Designing a nanobody against an ABC transporter substrate-binding protein

The target is an ABC transporter substrate-binding protein from a Gammaproteobacteria bacterium.

Target sequence: MATALESKALFLNDRESYFTAIEADLESFVDFTAVANVVMARYAADATPAQTQRFATILKTTLTRFYGASLVSYNGEELVFLPNPNPSDDPRADTVVSMELRGDINLQLRYQMFITDEDTWKLKNLSLAGINLGRQYYSQFSALMTEHDNDIDAVLDNWR

Starting nanobody, numbered sequentially along the chain: QVQLVESGGGLVQPGGSLRLSCAASGSEVPPFMMGWYRQAPGEQRESVASMSIFGNTDYADSVKGRFTISRDNAKNTVALQMNSLKPEDTAVYYCHAILFFLVHVKNYWGQGTQVTVSS

Here is the predicted structure of the unmutated complex.
Amino acid sequence: MATALESKALFLNDRESYFTAIEADLESFVDFTAVANVVMARYAADATPAQTQRFATILKTTLTRFYGASLVSYNGEELVFLPNPNPSDDPRADTVVSMELRGDINLQLRYQMFITDEDTWKLKNLSLAGINLGRQYYSQFSALMTEHDNDIDAVLDNWR
Amino acid sequence: QVQLVESGGGLVQPGGSLRLSCAASGSEVPPFMMGWYRQAPGEQRESVASMSIFGNTDYADSVKGRFTISRDNAKNTVALQMNSLKPEDTAVYYCHAILFFLVHVKNYWGQGTQVTVSS
């Protein structure tokens, strides 16, 4: 509660500092380079490392804005872990963490997690209510690639 | 505080049309999902139509082809155009929204608006 109250006050009085703190929180558990590669899918092989990092920065900025703005309105939830019915024998394998919001309507969340070279678990994709966000953003990326004659820089210039 | 405000219900004859509207106030971002549920007396609340922030739609089988959901993400509004209404569509219709931000998700409900289809 104190952290949420402090965050709301910062949002209202110093938005730059608020979003900087939100960005740091997101980077602690989201790998935006991995997200960029998920979103580009088959086009990832066509991107230079610089283009991939540029896209990762764009995605980070966008998510930071959405996540930070959403937290200002947040007032509680109950999420329940769902057991993995087919756990991998490899403790380092990519893992889908499933959770369910329990209430009047039950909603399933699925987090695609992986372990980085720094031995930290990070998020690279998620689904809510059966909607895979990576696939949705891939559809947007693919449409822009078609519109801009497969010019990745033009796609990034016109992203969102 | 996020609040959903509904309008557009009423009494209509079979074969008629109604348009329900709902606005989500108090949210800085568009809800991940907006839609409509309905509940007749003594029945469970059931999903009617939903649309994600990406435009993905889902409809109950009983309303496909007759109802159309639409959203305006800039205004945080959702609408349900209900055509070819039948007595079986009589229910209280509830606006529904899901706000989602990574590890935090929450459902929001409107107060309900009555739709009555009767001769």

All structures and binding effects described here are computed predictions, not measurements.

1. Changing V to I at position 103, in the binder's CDR3, leaves predicted binding about level. Valine only grazes target Y67, L79 and Y111, while isoleucine rests against Y111 without evident benefit. The starting design remains the baseline, the best design so far.

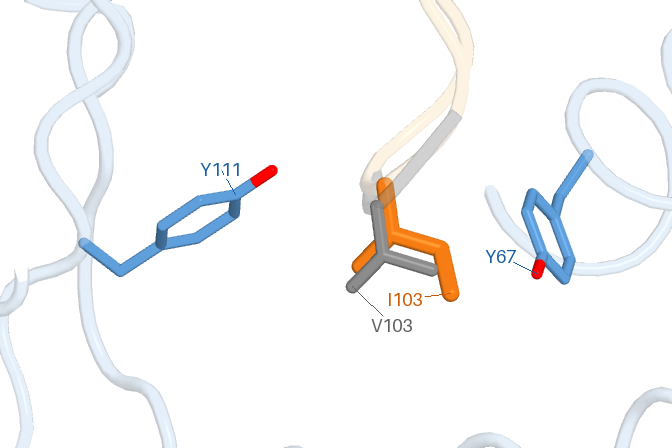
V to I at position 103 near target Y67 and Y111, with the old side chain gray, the new one orange and target residues blue. Here and below, any dashes link polar atoms that lie close in one sampled model; the text counts only contacts that most of the models share.

2. Three substitutions, V to S at position 29, H to F at 104 and N to H at 107, together score about level with the baseline and are not kept. CDR1 residue 29 still touches target F66. In CDR3, F104 retains target L71 and Y74 but trades Y67 for M1, and residue 107 stays peripheral.

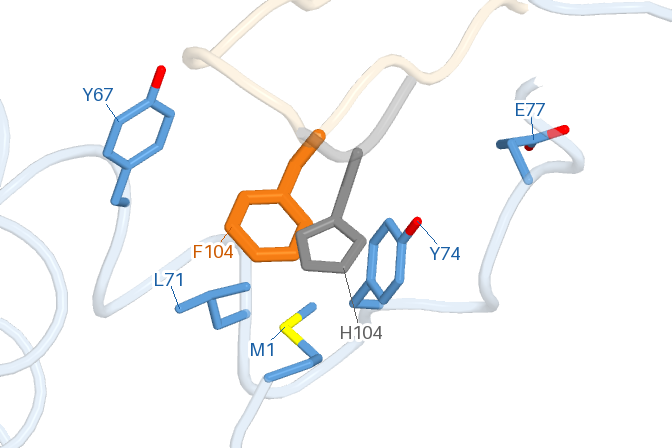
H to F at position 104, with target M1, Y67, L71 and Y74.

3. Combining I to Q at position 53, H to F at 104 and N to H at 107 makes little predicted difference. CDR2 residue 53 has no stable contact either way, and F104 behaves as before. Binder H107 settles against target I105 and L107, and binder K106 forms a salt bridge with target E77. Lost contacts with target L63 and D104 may offset these gains, and the baseline stands.

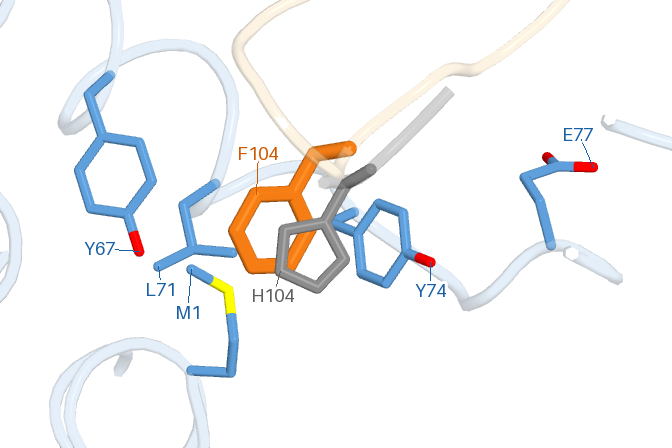
H to F at position 104, among target M1, Y67, L71 and Y74.

4. With H to Y at position 104 alone, the variant again ties with the baseline and is set aside. Both rings lie against target Y67, L71 and Y74, suggesting that in this pose they are largely interchangeable.

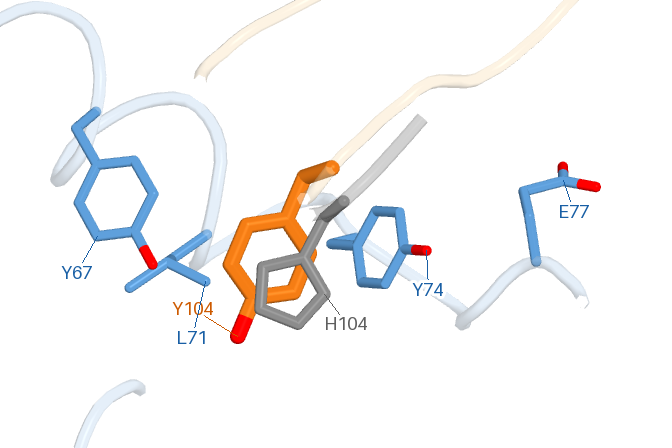
H to Y at position 104, beside target Y67, L71 and Y74.

5. Substituting F to Y at position 54, F to D at 100 and K to P at 106 is predicted to weaken binding greatly, and no reliable complex emerges. In the baseline, CDR2's F54 meets target I131, L133, Q136 and Y137, while CDR3's F100 meets target L109, L126 and L128, and K106 touches target N75. Burying aspartate among leucines is probably costly, but the three effects cannot be separated.

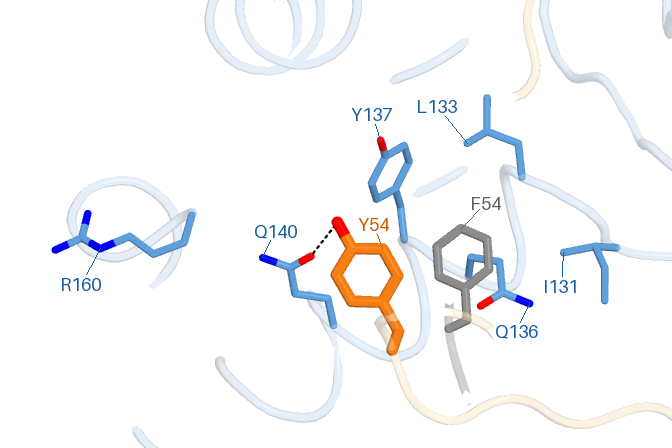
F to Y at position 54, with target I131, L133, Q136 and Y137.

6. On its own, F to I at position 54 scores far below the baseline, with no dependable pose. Isoleucine is hydrophobic but smaller and branched, so it probably cannot cover target I131, L133, Q136 and Y137 as the flat ring does.

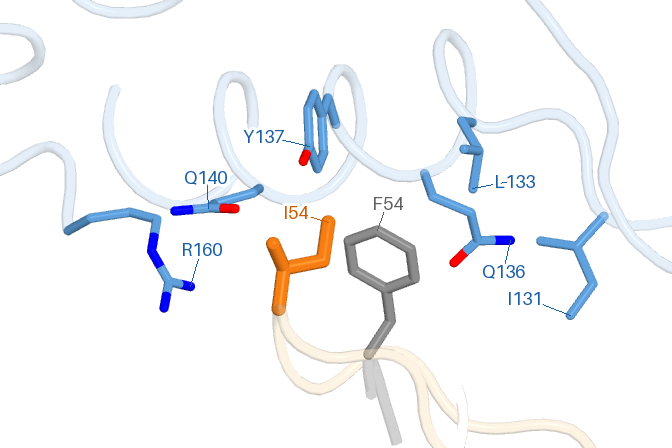
F to I at position 54, near target I131, L133, Q136 and Y137.

7. A variant with F to L at position 54, F to P at 100 and F to Y at 101 falls far below the baseline and cannot be placed reliably. All three original rings touch the target, binder F101 at Y67, S70 and Y74. Proline also constrains the CDR3 backbone, though no single cause is isolated.

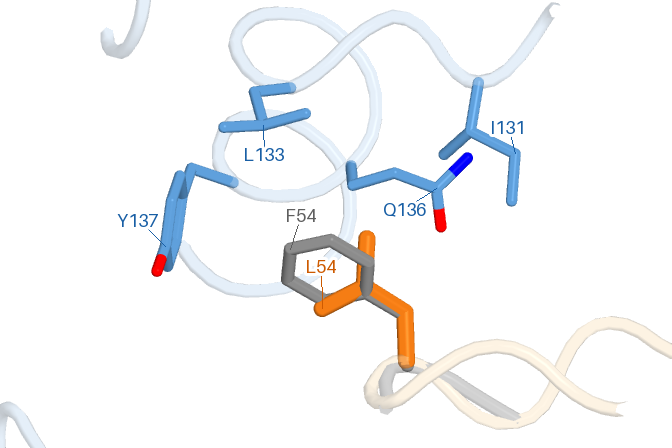
F to L at position 54, overlaid on the earlier pose with target I131, L133, Q136 and Y137.

8. Together, I to S at position 98, F to L at 100 and V to L at 105 are predicted to weaken binding sharply, leaving the pose uncertain. The original CDR3 residues cover leucines on the target's strands: I98 meets L107, F100 meets L109, L126 and L128, and V105 meets L101 and L109. The replacements may jointly spoil this hydrophobic fit.

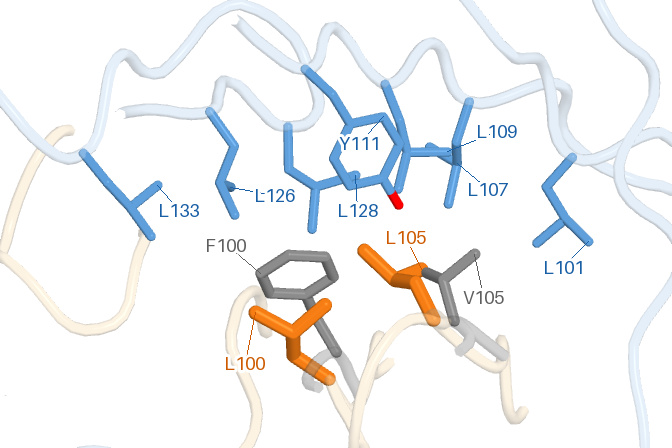
F to L at position 100 and V to L at 105, overlaid on the earlier pose with target L101, L109, L126 and L128.

9. Changing F to M at position 101 scores far below the baseline, without a trustworthy complex. Phenylalanine lies against target Y67, S70 and Y74, and flexible methionine may hold that surface less firmly.

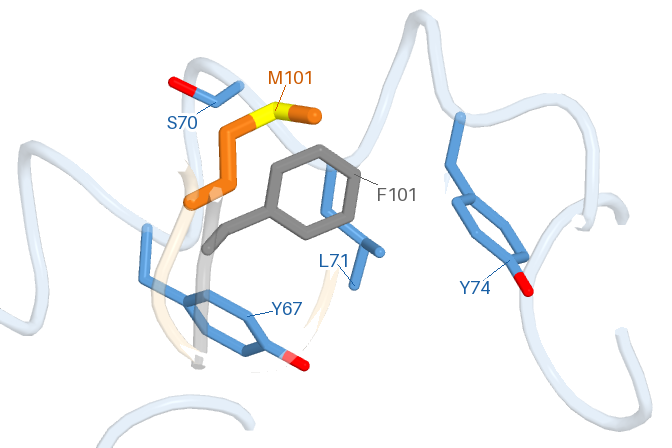
F to M at position 101, beside target Y67, S70 and Y74.

10. The CDR2 substitution S to E at position 52 is predicted to weaken binding severely, and the placement becomes unreliable. Serine just brushes target I131. A longer, charged side chain plausibly suits this hydrophobic neighbor poorly.

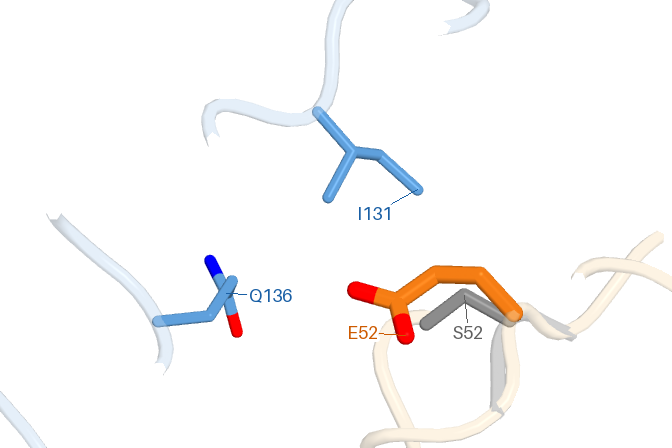
S to E at position 52, overlaid on the earlier pose with target I131 and Q136.

11. With V to I at position 29, F to S at 32 and V to F at 103, the variant scores far below the baseline and has no convincing pose. Serine removes a CDR1 ring that contacts target L128, I131 and L133. Larger residues beside target F66 (position 29) and Y111 (position 103) could also contribute.

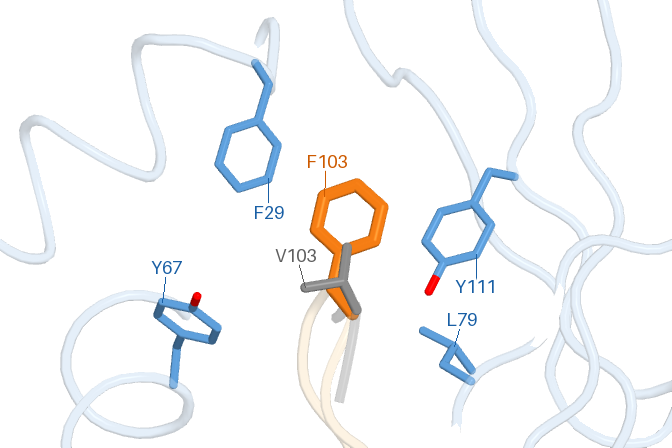
V to F at position 103, near target F29, Y67, L79 and Y111.

12. Substituting L to D at position 102 is predicted to weaken binding greatly, with no credible complex. This CDR3 leucine nestles against target F29, L63 and Y67, and its backbone hydrogen-bonds to target Y111. Aspartate would likely bury a charge in nonpolar surroundings.

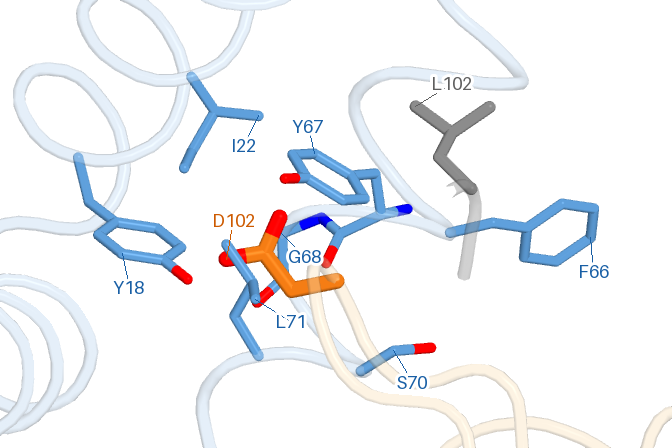
L to D at position 102, overlaid on the earlier pose with target F66, Y67 and L71.

13. Tested alone, F to L at position 54 scores far below the baseline, again without a reliable pose. Like isoleucine, leucine seems unable to replace the ring against target I131, L133, Q136 and Y137. This substitution could by itself account for variant 7.

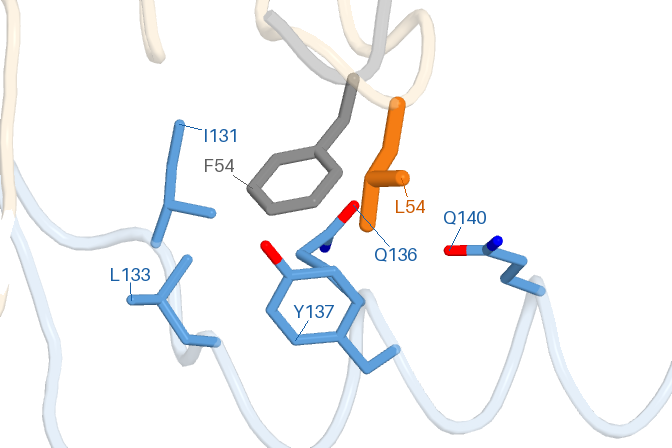
F to L at position 54, with target I131, L133, Q136 and Y137.

14. Changing M to W at position 33, in CDR1, is predicted to weaken binding sharply and leaves the pose unresolved. Methionine only skims target I131, so bulky tryptophan may crowd the interface or disturb the binder's own loops.

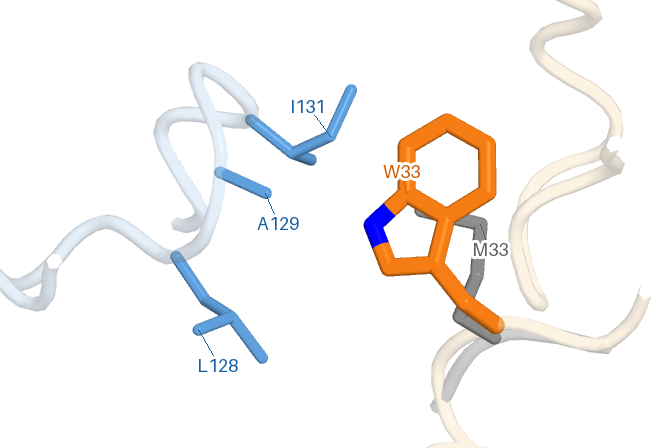
M to W at position 33, near target L128, A129 and I131.

15. The CDR3 substitution Y to I at position 108 is predicted to strengthen binding greatly and becomes the baseline. Tyrosine grazes target S73, whereas isoleucine has no lasting target contact, so the benefit seems indirect. Binder E28 and F100 gain backbone hydrogen bonds to target S73 and Y74 respectively, and binder L99 meets Y74. Binder F101, L102 and H104 lose target S70, L63 and Y67 respectively. Removing the ring may let the loops resettle.

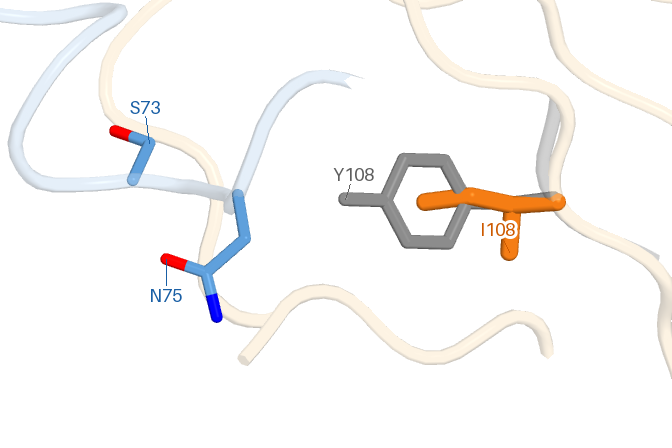
Y to I at position 108, near target S73 and N75.

16. On this baseline, H to F at position 104 scores far lower and is rejected. Histidine now hydrogen-bonds to the backbone of target S70 and Y74. Phenylalanine touches target Y67, L71 and Y74, but its ring cannot form such bonds, and the contacts gained in variant 15 disappear. The earlier tolerance at 104 probably reflects a pose in which histidine supplied only packing.

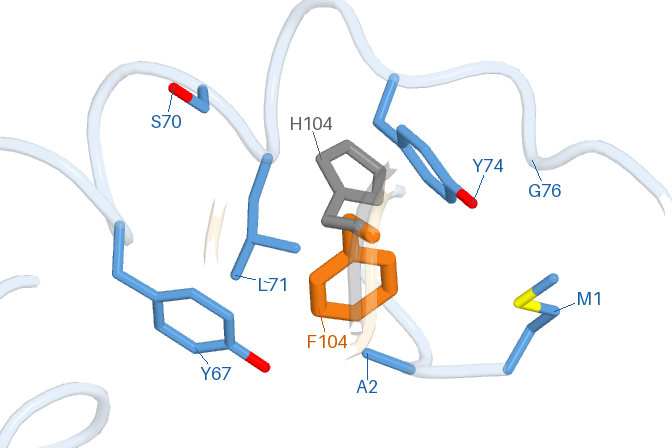
H to F at position 104, with target Y67, S70, L71, Y74 and G76.

17. Combining G to Q at position 26, F to V at 101 and V to T at 103 is predicted to strengthen binding, and all three enter the baseline. CDR1 residue 26 loses a faint contact with target S73. Binder V101 keeps target F66 and Y67 while trading L63 for S70, and T103 stays against target Y111. Binder H104 and W109 gain hydrogen bonds to target S70 and D104 respectively, though E28 and F100 lose their backbone bonds. No single substitution can take the credit, but position 101 evidently needs no ring here.

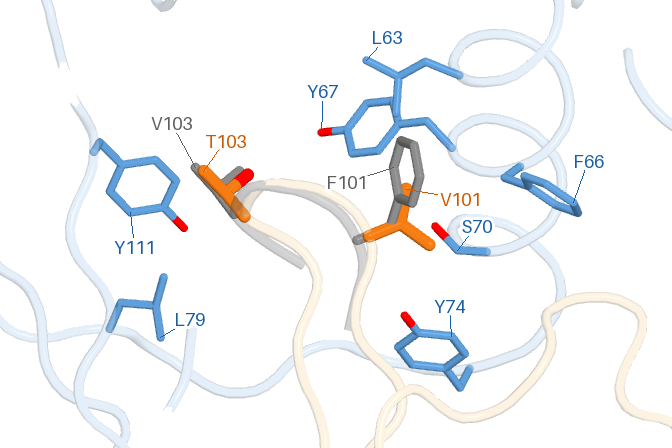
F to V at position 101 and V to T at 103, with target L63, F66, Y67, S70 and Y111.

18. With F to L at position 32, the variant scores far below the baseline and has no dependable pose. The ring spans target L128, I131 and L133, which smaller leucine probably covers less well.

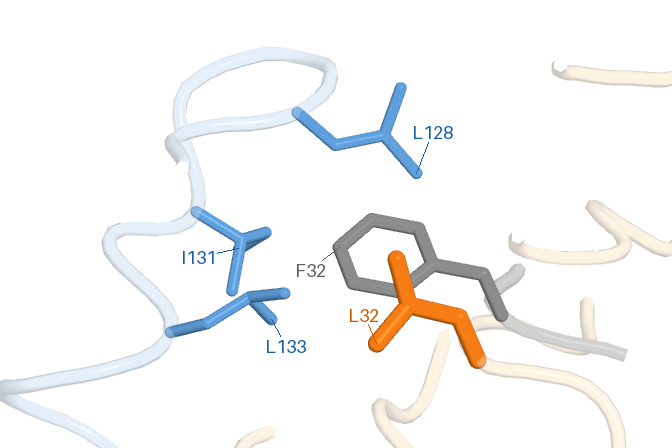
F to L at position 32, beside target L128, I131 and L133.

The best design is variant 17, carrying Q26, V101, T103 and I108. It scores far above the start, with a confidently modelled interface.

Final sequence: QVQLVESGGGLVQPGGSLRLSCAASQSEVPPFMMGWYRQAPGEQRESVASMSIFGNTDYADSVKGRFTISRDNAKNTVALQMNSLKPEDTAVYYCHAILFVLTHVKNIWGQGTQVTVSS

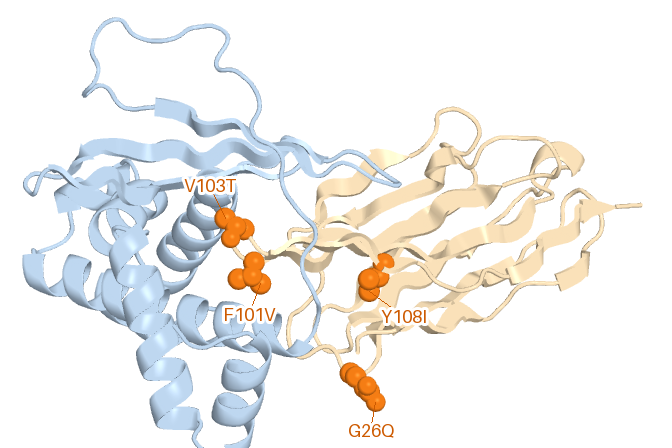
The final complex, with the target pale blue, the binder pale orange and side chains that differ from the start as orange spheres.

The predictions favor a largely hydrophobic interface, with phenylalanine at binder positions 32 and 54 covering the target patch around I131 and L133. Binder I98, F100 and V105 cover the target's strand leucines, although they were never changed singly. Position 102 favors a nonpolar residue such as leucine against target F29 and Y67.

Near target S70 and Y74, the predictions favor hydrogen-bonding histidine at binder position 104, together with isoleucine over tyrosine at 108. Valine at 101 and threonine at 103 are accommodated alongside Q26. They disfavor leucine at 32, leucine or isoleucine at 54, acidic residues at 52 or 102, tryptophan at 33, methionine at 101 in the starting design, and phenylalanine at 104 once the histidine's hydrogen bonds have formed.